# Reading a minibinder interface on a hydrogenase maturation protease

The target is a hydrogenase maturation protease, or possibly one domain of it, from an unclassified Candidatus Omnitrophota organism. The site combines helical and loop residues, and the binder is a helical protein of 69 residues.

Target sequence: MKTLVIGYGNTLRCDDGVGIHVAQEIEKEGFDGVEVRTCQQLHMDLVSEFGDYDRIILADASVDGEEVEMRKIRPTSQNFMASSHHLGPELLLRLSEITHFGEPELYLCMVRGRCFDYGDQLSEEAKGRARSAIGQIKNLIAEGGVTVDARS

Starting binder: SSELIKQVFYFLARVAEELIKRLAESGKEEEAERHDKELQKLIKEFEAADPDEQEDVLEKMEEFLAQFQ

Here is the predicted structure of the unmutated complex.
Amino acid sequence: MKTLVIGYGNTLRCDDGVGIHVAQEIEKEGFDGVEVRTCQQLHMDLVSEFGDYDRIILADASVDGEEVEMRKIRPTSQNFMASSHHLGPELLLRLSEITHFGEPELYLCMVRGRCFDYGDQLSEEAKGRARSAIGQIKNLIAEGGVTVDARS
Amino acid sequence: SSELIKQVFYFLARVAEELIKRLAESGKEEEAERHDKELQKLIKEFEAADPDEQEDVLEKMEEFLAQFQ
């Protein structure tokens, strides 16, 4: 099974960089069949690469909600208005289906941040939540998709 | 987000152009020409549509691409 992990966000905005941190820690550990990328934001050109992977795991920061949330993205309906204001994971998966580039399993791992001010350091809360998110991503890579709620 | 709708439409148009080129290269030139005419019609319709109507044209592009399965 070939997996792509993508962490995205702005590392100059404190915890907005937590998705990138998660991806970098996965990359440092190194897993067979796992490629890692980081970027500031998702780009539509990623869709052309979806056929190269069986599974894609997105790591991002959130501002509210669960401390860590891992969810499998399901195909949207054909109503672009429901998905329409930002390039998100549901739209990317829909575009991959429309274009027949591929139908990978797509997961979004969100890590709730505390700080989004100027700064290049994660808060201690985000670091702790990131460790939990990394654990969930490792389980998914190893076991084919078990999702665990955040512990903090 | 009219800008996102435009980005998606032109992304799909680029994909359609590639698929049409592959049809022509495989010897199906007449089929490729028919699809190219439909593609150009969709592009003209999209560019003539106001922002509120462009999402409807985007749905037509989706249906067009489904023909290439």
């Amino acid at each position: 099974m070939k997996t792509l992990v993508i962490g995205y966000g702005n590392t100059l905005r404190c915890d907005d960089g937590v998705g990138i941190h998660v991806a970098q820690e996965i990359e440092k550990e190194g897993f067979d069949g796992v490629e890692v990328r980081t970027c500031q934001q998702l780009h539509m050109d990623l869709v052309s690469e979806f056929g190269d992977y069986d599974r894609i795991i997105l790591a991002d920061a959130s501002v509210d909600g669960e401390e860590v949330e891992m969810r499998k993205i399901r195909p949207t309906s054909q109503n672009f208005m429901a998905s329409s204001h930002h390039l998100g994971p549901e739209l990317l998966l829909r575009l991959s289906e429309i274009t027949h580039f591929g139908e990978p399993e797509l997961y979004l791992c969100m890590v709730r941040g505390r700080c989004f001010d100027y700064g290049d350091q994660l808060s201690e809360e985000a670091k702790g939540r990131a460790r939990s998110a990394i654990g969930q991503i490792k389980n998914l890579i190893a076991e084919g998709g078990v999702t665990v709620d955040a512990r903090s | 987000s009219s800008e996102l709708i435009k980005q998606v439409f032109y992304f799909l148009a680029r994909v359609a152009e590639e698929l049409i080129k592959r049809l022509a290269e495989s010897g199906k030139e007449e089929e490729a020409e028919r699809h190219d005419k439909e593609l150009q019609k969709l592009i003209k319709e999209f560019e003539a549509a106001d922002p509120d109507e462009q999402e409807d044209v985007l749905e037509k592009m989706e249906e067009f691409l489904a023909q290439f399965q």

Every structure and effect on binding here is a computational call, not a measurement. The starting binder serves as the current lead until a variant outperforms it. All edits are to the binder, and target residues are marked as such.

## Where helices 1 and 3 meet the target

Trial 1. F11, in helix 1, rests against target M44 and V47. Were the binder to carry F11L, how would it fare?

Prediction: Likely far worse than the current lead. No reliable bound arrangement emerges. Leucine is also hydrophobic, but probably cannot fill the space the aromatic ring occupies.

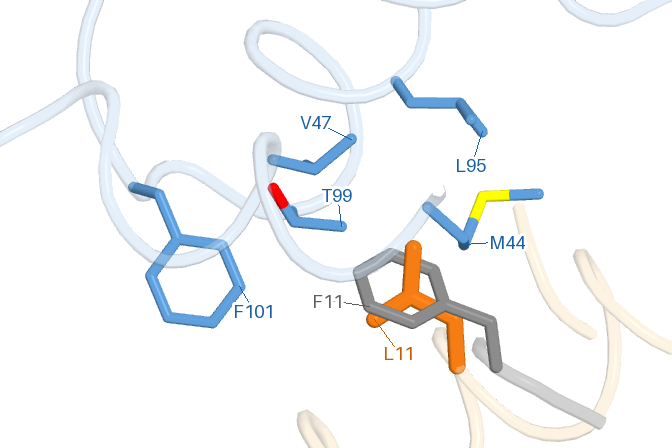
F11L beside target M44 and V47, with the old side chain gray, the new one orange and target residues blue. Dashes in these pictures mark polar contacts in a single prediction; only those that persist from model to model count as bonds in the text.

Trial 2. In helix 3, E55 touches target M81, while E62 contacts target F80 and I98 and forms a salt bridge with target R94. With E55K and E62D together, does binding go down?

Prediction: Yes, it drops sharply. K55 finds no lasting partner, and the shorter D62 keeps only the salt bridge. Lost packing may outweigh a new contact between L12 and target L95, but neither edit can be blamed alone.

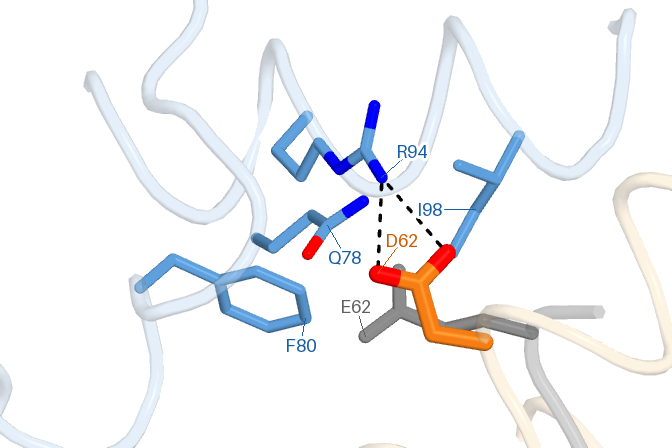
E62D beside target F80, R94 and I98.

Trial 3. E59, in helix 3, has no stable target contact. Would swapping the current lead for the E59V variant improve binding?

Prediction: No, it is a lateral change. Valine only grazes target N79, and Q69 loses its contact with target H100.

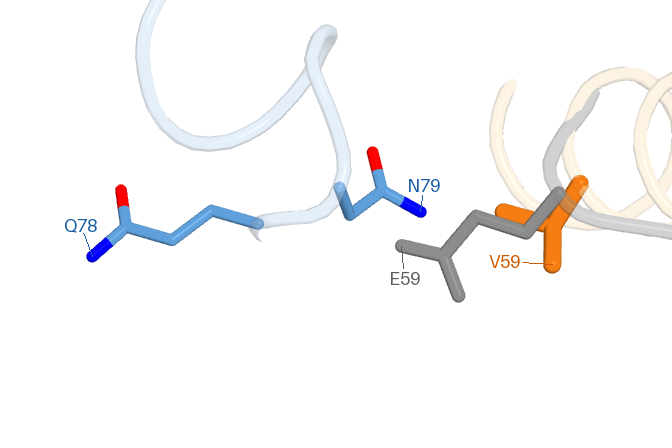
E59V beside target Q78 and N79.

## Around target residues 98 to 101

Trial 4. L19, in helix 1, has no regular target partner, and L65, in helix 3, leans on target I98. Are L19Y and L65M together likely to make the binder stickier?

Prediction: Yes, likely stickier, and both edits enter the current lead. Y19 hydrogen-bonds to the backbone of target T99. M65 contacts target I98 and T99 and makes a backbone hydrogen bond to target H100. Tyrosine's hydroxyl and methionine's flexible reach could each help, but their contributions cannot be separated.

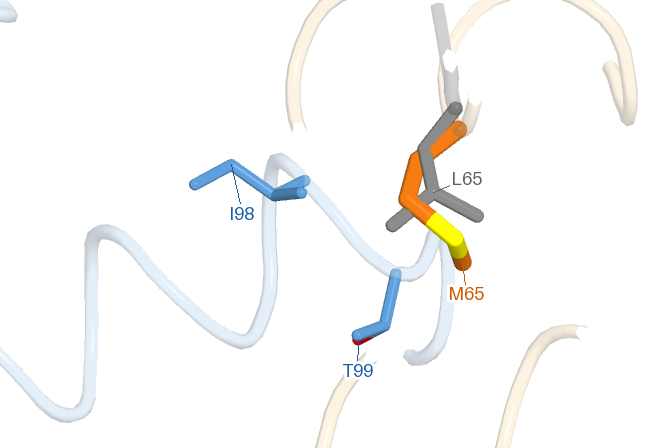
L65M beside target I98 and T99.

Trial 5. A66, in helix 3, just brushes target H100. How would A66L fare against the current lead?

Prediction: Likely worse. Leucine reaches target I98, so the loss comes despite a new contact. Its bulk may crowd a spot already served by neighbouring binder residues.

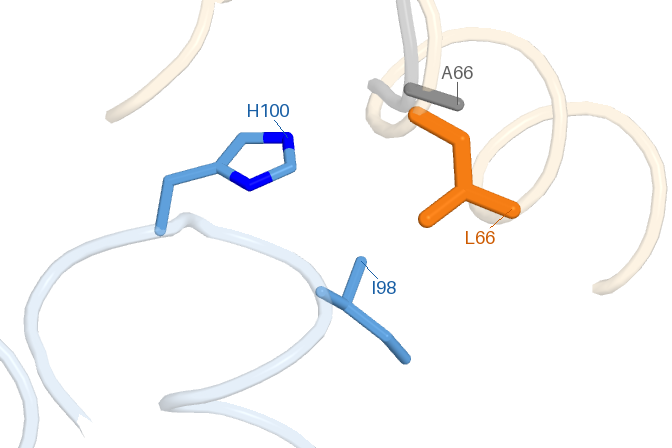
A66L beside target I98 and H100.

Trial 6. K6, in helix 1, does not engage the target. If K6R is introduced, does binding go down?

Prediction: No, it holds steady. Arginine keeps the positive charge and likewise finds no partner.

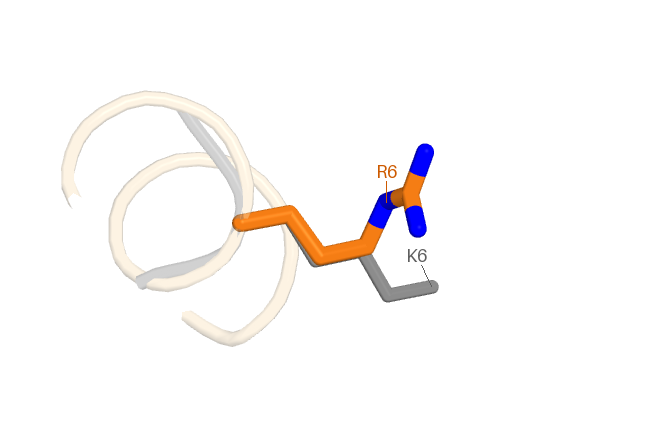
K6R, with no target residue close enough to draw.

Trial 7. A66 still lies at the edge of target H100. Would the A66G variant improve on the current lead?

Prediction: No, it is a sideways move. Glycine makes the same faint contact. Together with the leucine result, this suggests that the position suits small residues.

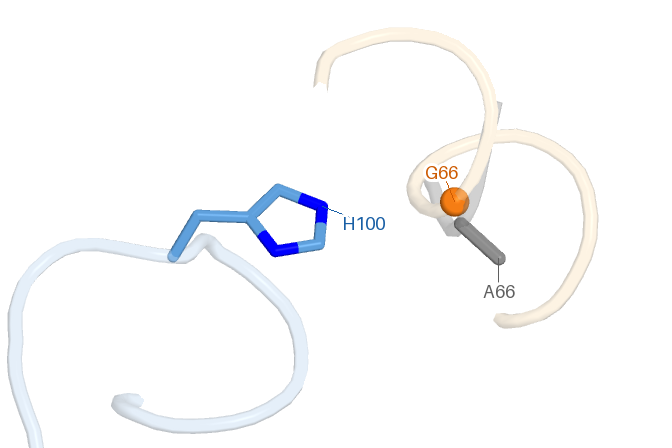
A66G beside target H100.

Trial 8. E18, in helix 1, makes no lasting target contact. Is E18M likely to make the binder stickier?

Prediction: Yes, binding is likely stronger, and the edit joins the current lead. M18 settles against target F101. A flexible, nonpolar side chain probably suits that aromatic ring better than a charged carboxylate does.

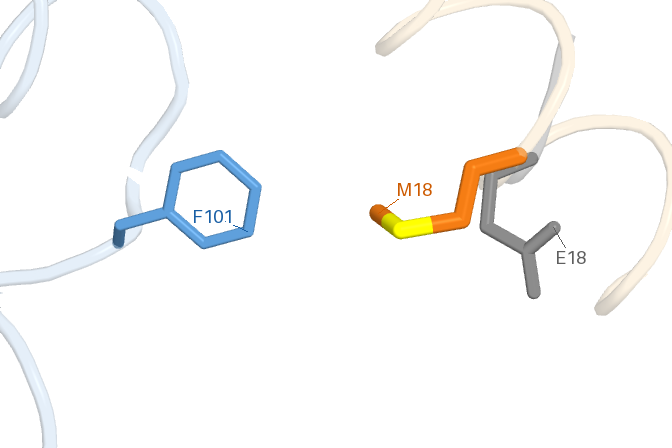
E18M beside target F101.

## Around target residues 79 to 81

Trial 9. V57, in helix 3, has no consistent contact with the target. Were the binder to carry V57T, how would it fare?

Prediction: Likely on par with the current lead. Threonine is similar in shape and also stays clear of the target.

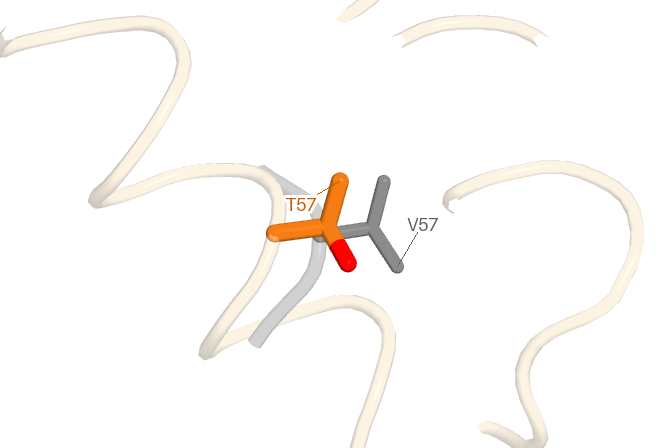
V57T, with no target residue near enough to show.

Trial 10. I5, in helix 1, skims target M81. Does binding go down with I5E?

Prediction: No, it stays level. Glutamate lies against target M81, perhaps through the nonpolar stem of its side chain, without a clear benefit.

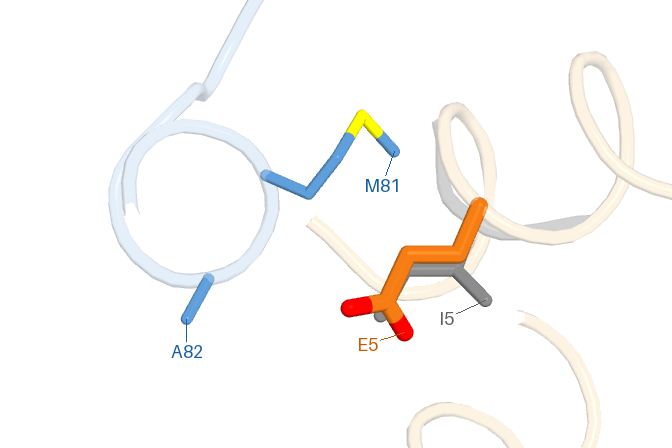
I5E beside target M81 and A82.

Trial 11. E62 pairs with target R94 and presses on target I98. Would swapping in E62Q be an improvement?

Prediction: No, binding is about the same. Glutamine gives up the salt bridge but contacts target F80 and I98. Side-chain reach may therefore matter more than charge here. That would fit the earlier aspartate variant, although it also carried E55K.

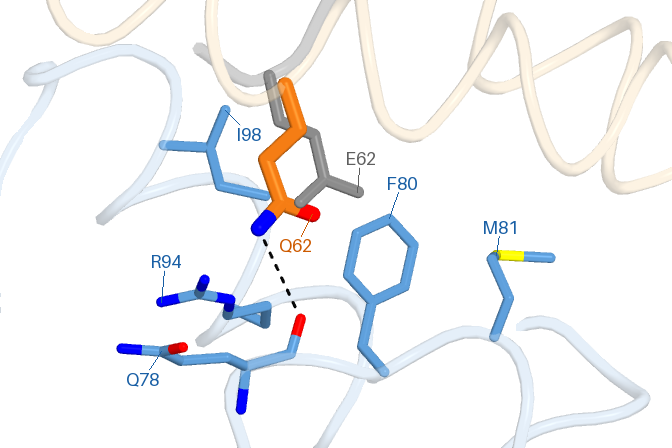
E62Q beside target F80, R94 and I98.

Trial 12. L58, in helix 3, now sits against target M81. Is L58F likely to tighten binding?

Prediction: No, it is likely unchanged. The ring touches target F80 as well as M81, and V8 picks up target L95. These contacts do not explain why nothing is gained.

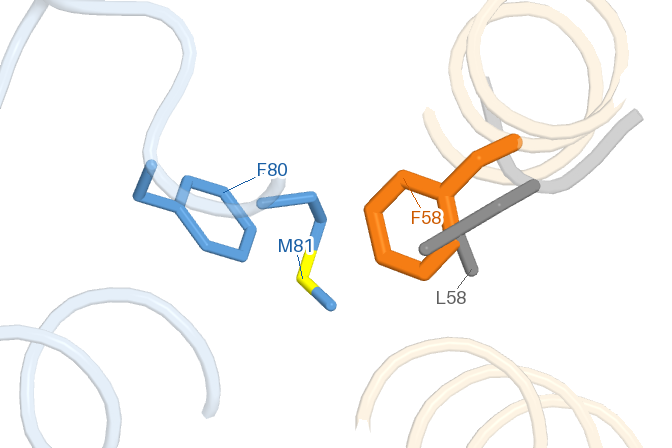
L58F beside target F80 and M81.

## Across the helices to the C-terminus

Trial 13. E31, in helix 2, has no target partner, and A66 grazes target H100. How would a binder with E31L and A66G fare?

Prediction: Likely level with the current lead. L31 stays off the target, and G66 still brushes target H100. A hydrogen bond from E55 to target N79 disappears at no evident cost.

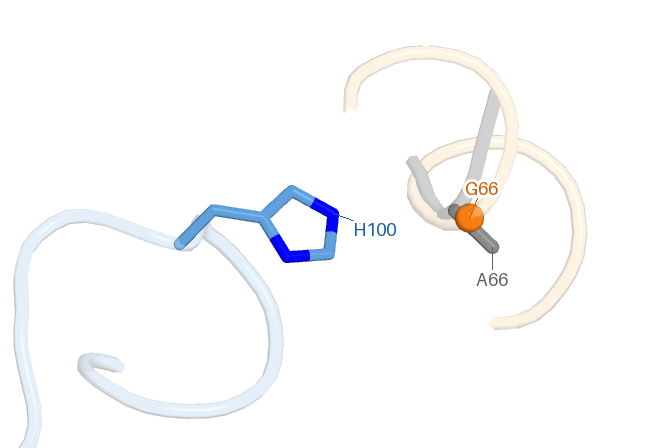
A66G next to target H100.

Trial 14. Neither K6 in helix 1 nor Q40 in helix 2 holds on to the target. With K6R and Q40D, does binding go down?

Prediction: No, it holds. Neither replacement engages the target, so the added negative charge probably has little to act on.

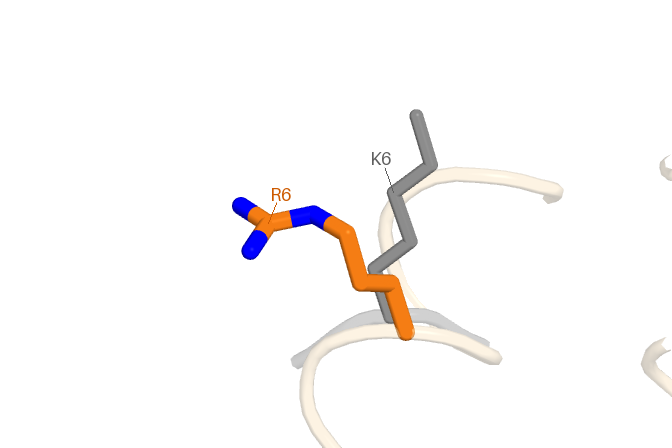
K6R, with no target residue within drawing range.

Trial 15. E17, in helix 1, lacks a stable target contact, as does Q40. Would E17K with Q40D improve on the current lead?

Prediction: No, it is a lateral change. Both new residues remain unpartnered. Hydrogen bonds from S1 to target S84 and from E55 to target N79 are lost, suggesting that neither is essential.

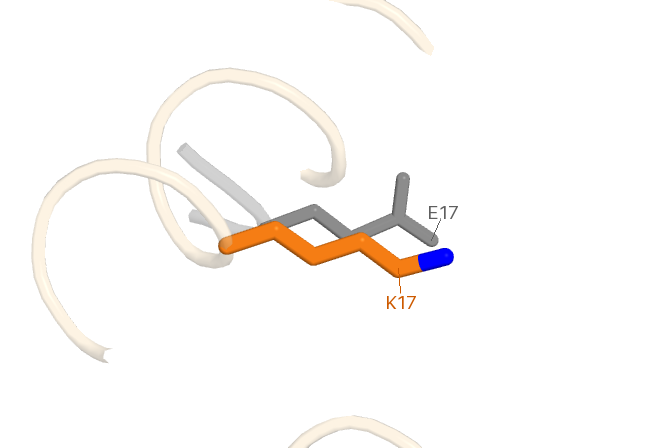
E17K, with no target residue close enough to draw.

Trial 16. Q69, in the C-terminal loop, lies against target H100. Is Q69F likely to make the binder stickier?

Prediction: No, likely much the same. The ring covers target T99 and H100, but L12 loses target I98, and M65 loses its backbone hydrogen bond to target H100. The gains and losses may cancel.

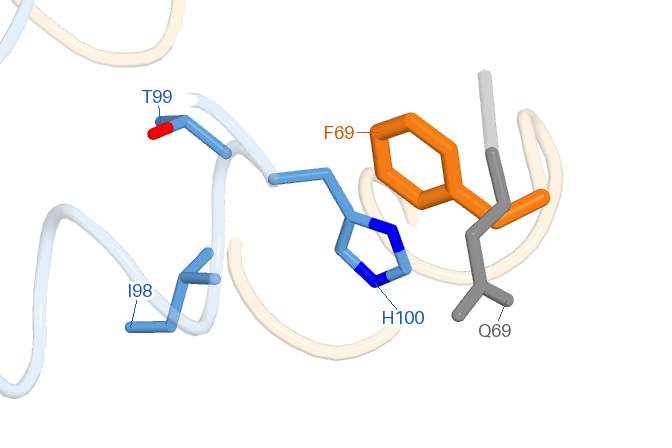
Q69F beside target I98, T99 and H100.

## Along helix 1

Trial 17. L12 nestles against target I98. Were the binder to carry L12K, how would it fare?

Prediction: Likely far worse than the current lead, with no dependable binding pose. Lysine would place a charge near the nonpolar target residues L95 and I98, where shedding its water is probably too costly.

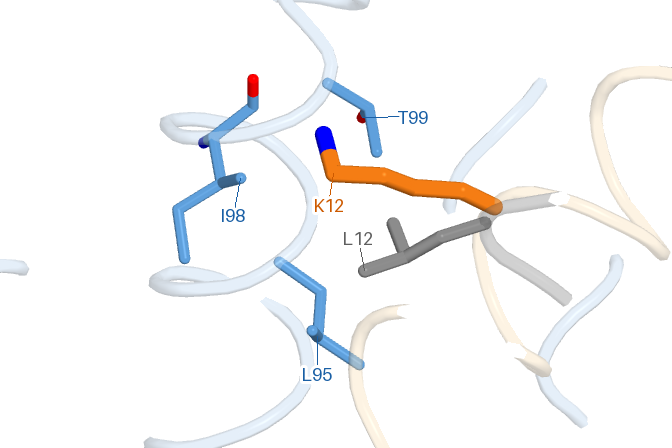
L12K beside target L95, I98 and T99.

Trial 18. L4 contacts target S84, H86 and L91, and Y19 hydrogen-bonds to the backbone of target T99. With L4F and Y19H, does binding go down?

Prediction: Yes, it falls steeply. H19 keeps the hydrogen bond, and F4 adds target M44, H85 and L87 to leucine's contacts. Elsewhere, S1 and E55 lose their hydrogen bonds and E62 loses target I98. The bulkier F4 may shift the binder, but Y19H could also be responsible.

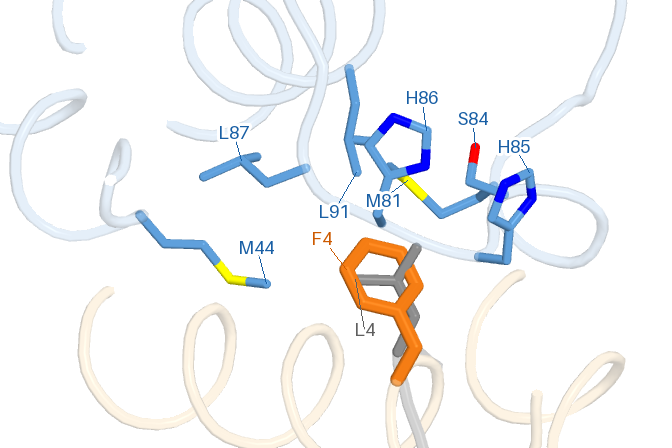
L4F beside target M44, S84, H85, H86, L87 and L91.

## The interface as a whole

The best design carries E18M, L19Y and L65M. It is predicted to bind far better than the start, with a confidently modelled interface.

Final binder: SSELIKQVFYFLARVAEMYIKRLAESGKEEEAERHDKELQKLIKEFEAADPDEQEDVLEKMEEFMAQFQ

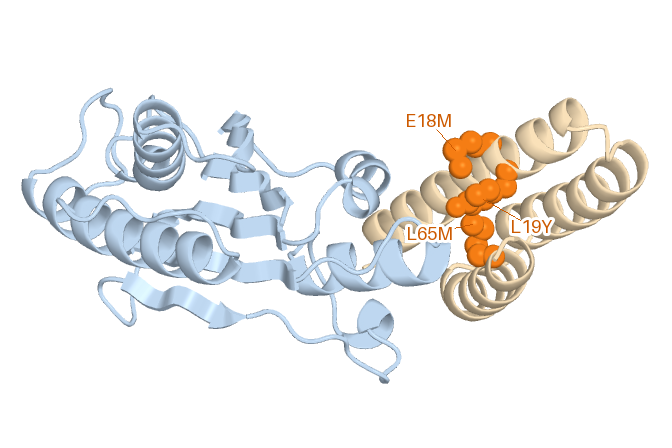
The final complex, with the target pale blue, the binder pale orange and side chains that differ from the start as orange spheres.

The predictions favor a hydrophobic face on binder helix 1, with an aromatic F11 against target M44 and V47 and a nonpolar L12 against target I98. L4, V8 and V15 extend that face, and R14 pairs with target D45, although none of these four is tested alone.

Around target residues 98 to 101, the predictions favor methionine at binder position 18, the Y19 and M65 pair, and a small residue at 66. Position 62 accepts glutamate or glutamine, both long enough to reach target I98, and position 58 accepts leucine or phenylalanine. The edits tried at binder positions 5, 6, 17, 31, 40, 57, 59 and 69 make little computed difference.

The predictions argue against shrinking F11 to leucine, placing lysine at 12, enlarging 66 to leucine, and the pairs E55K with E62D and L4F with Y19H. They favor side chains that fit this largely nonpolar surface, and extra contacts alone do not guarantee that fit.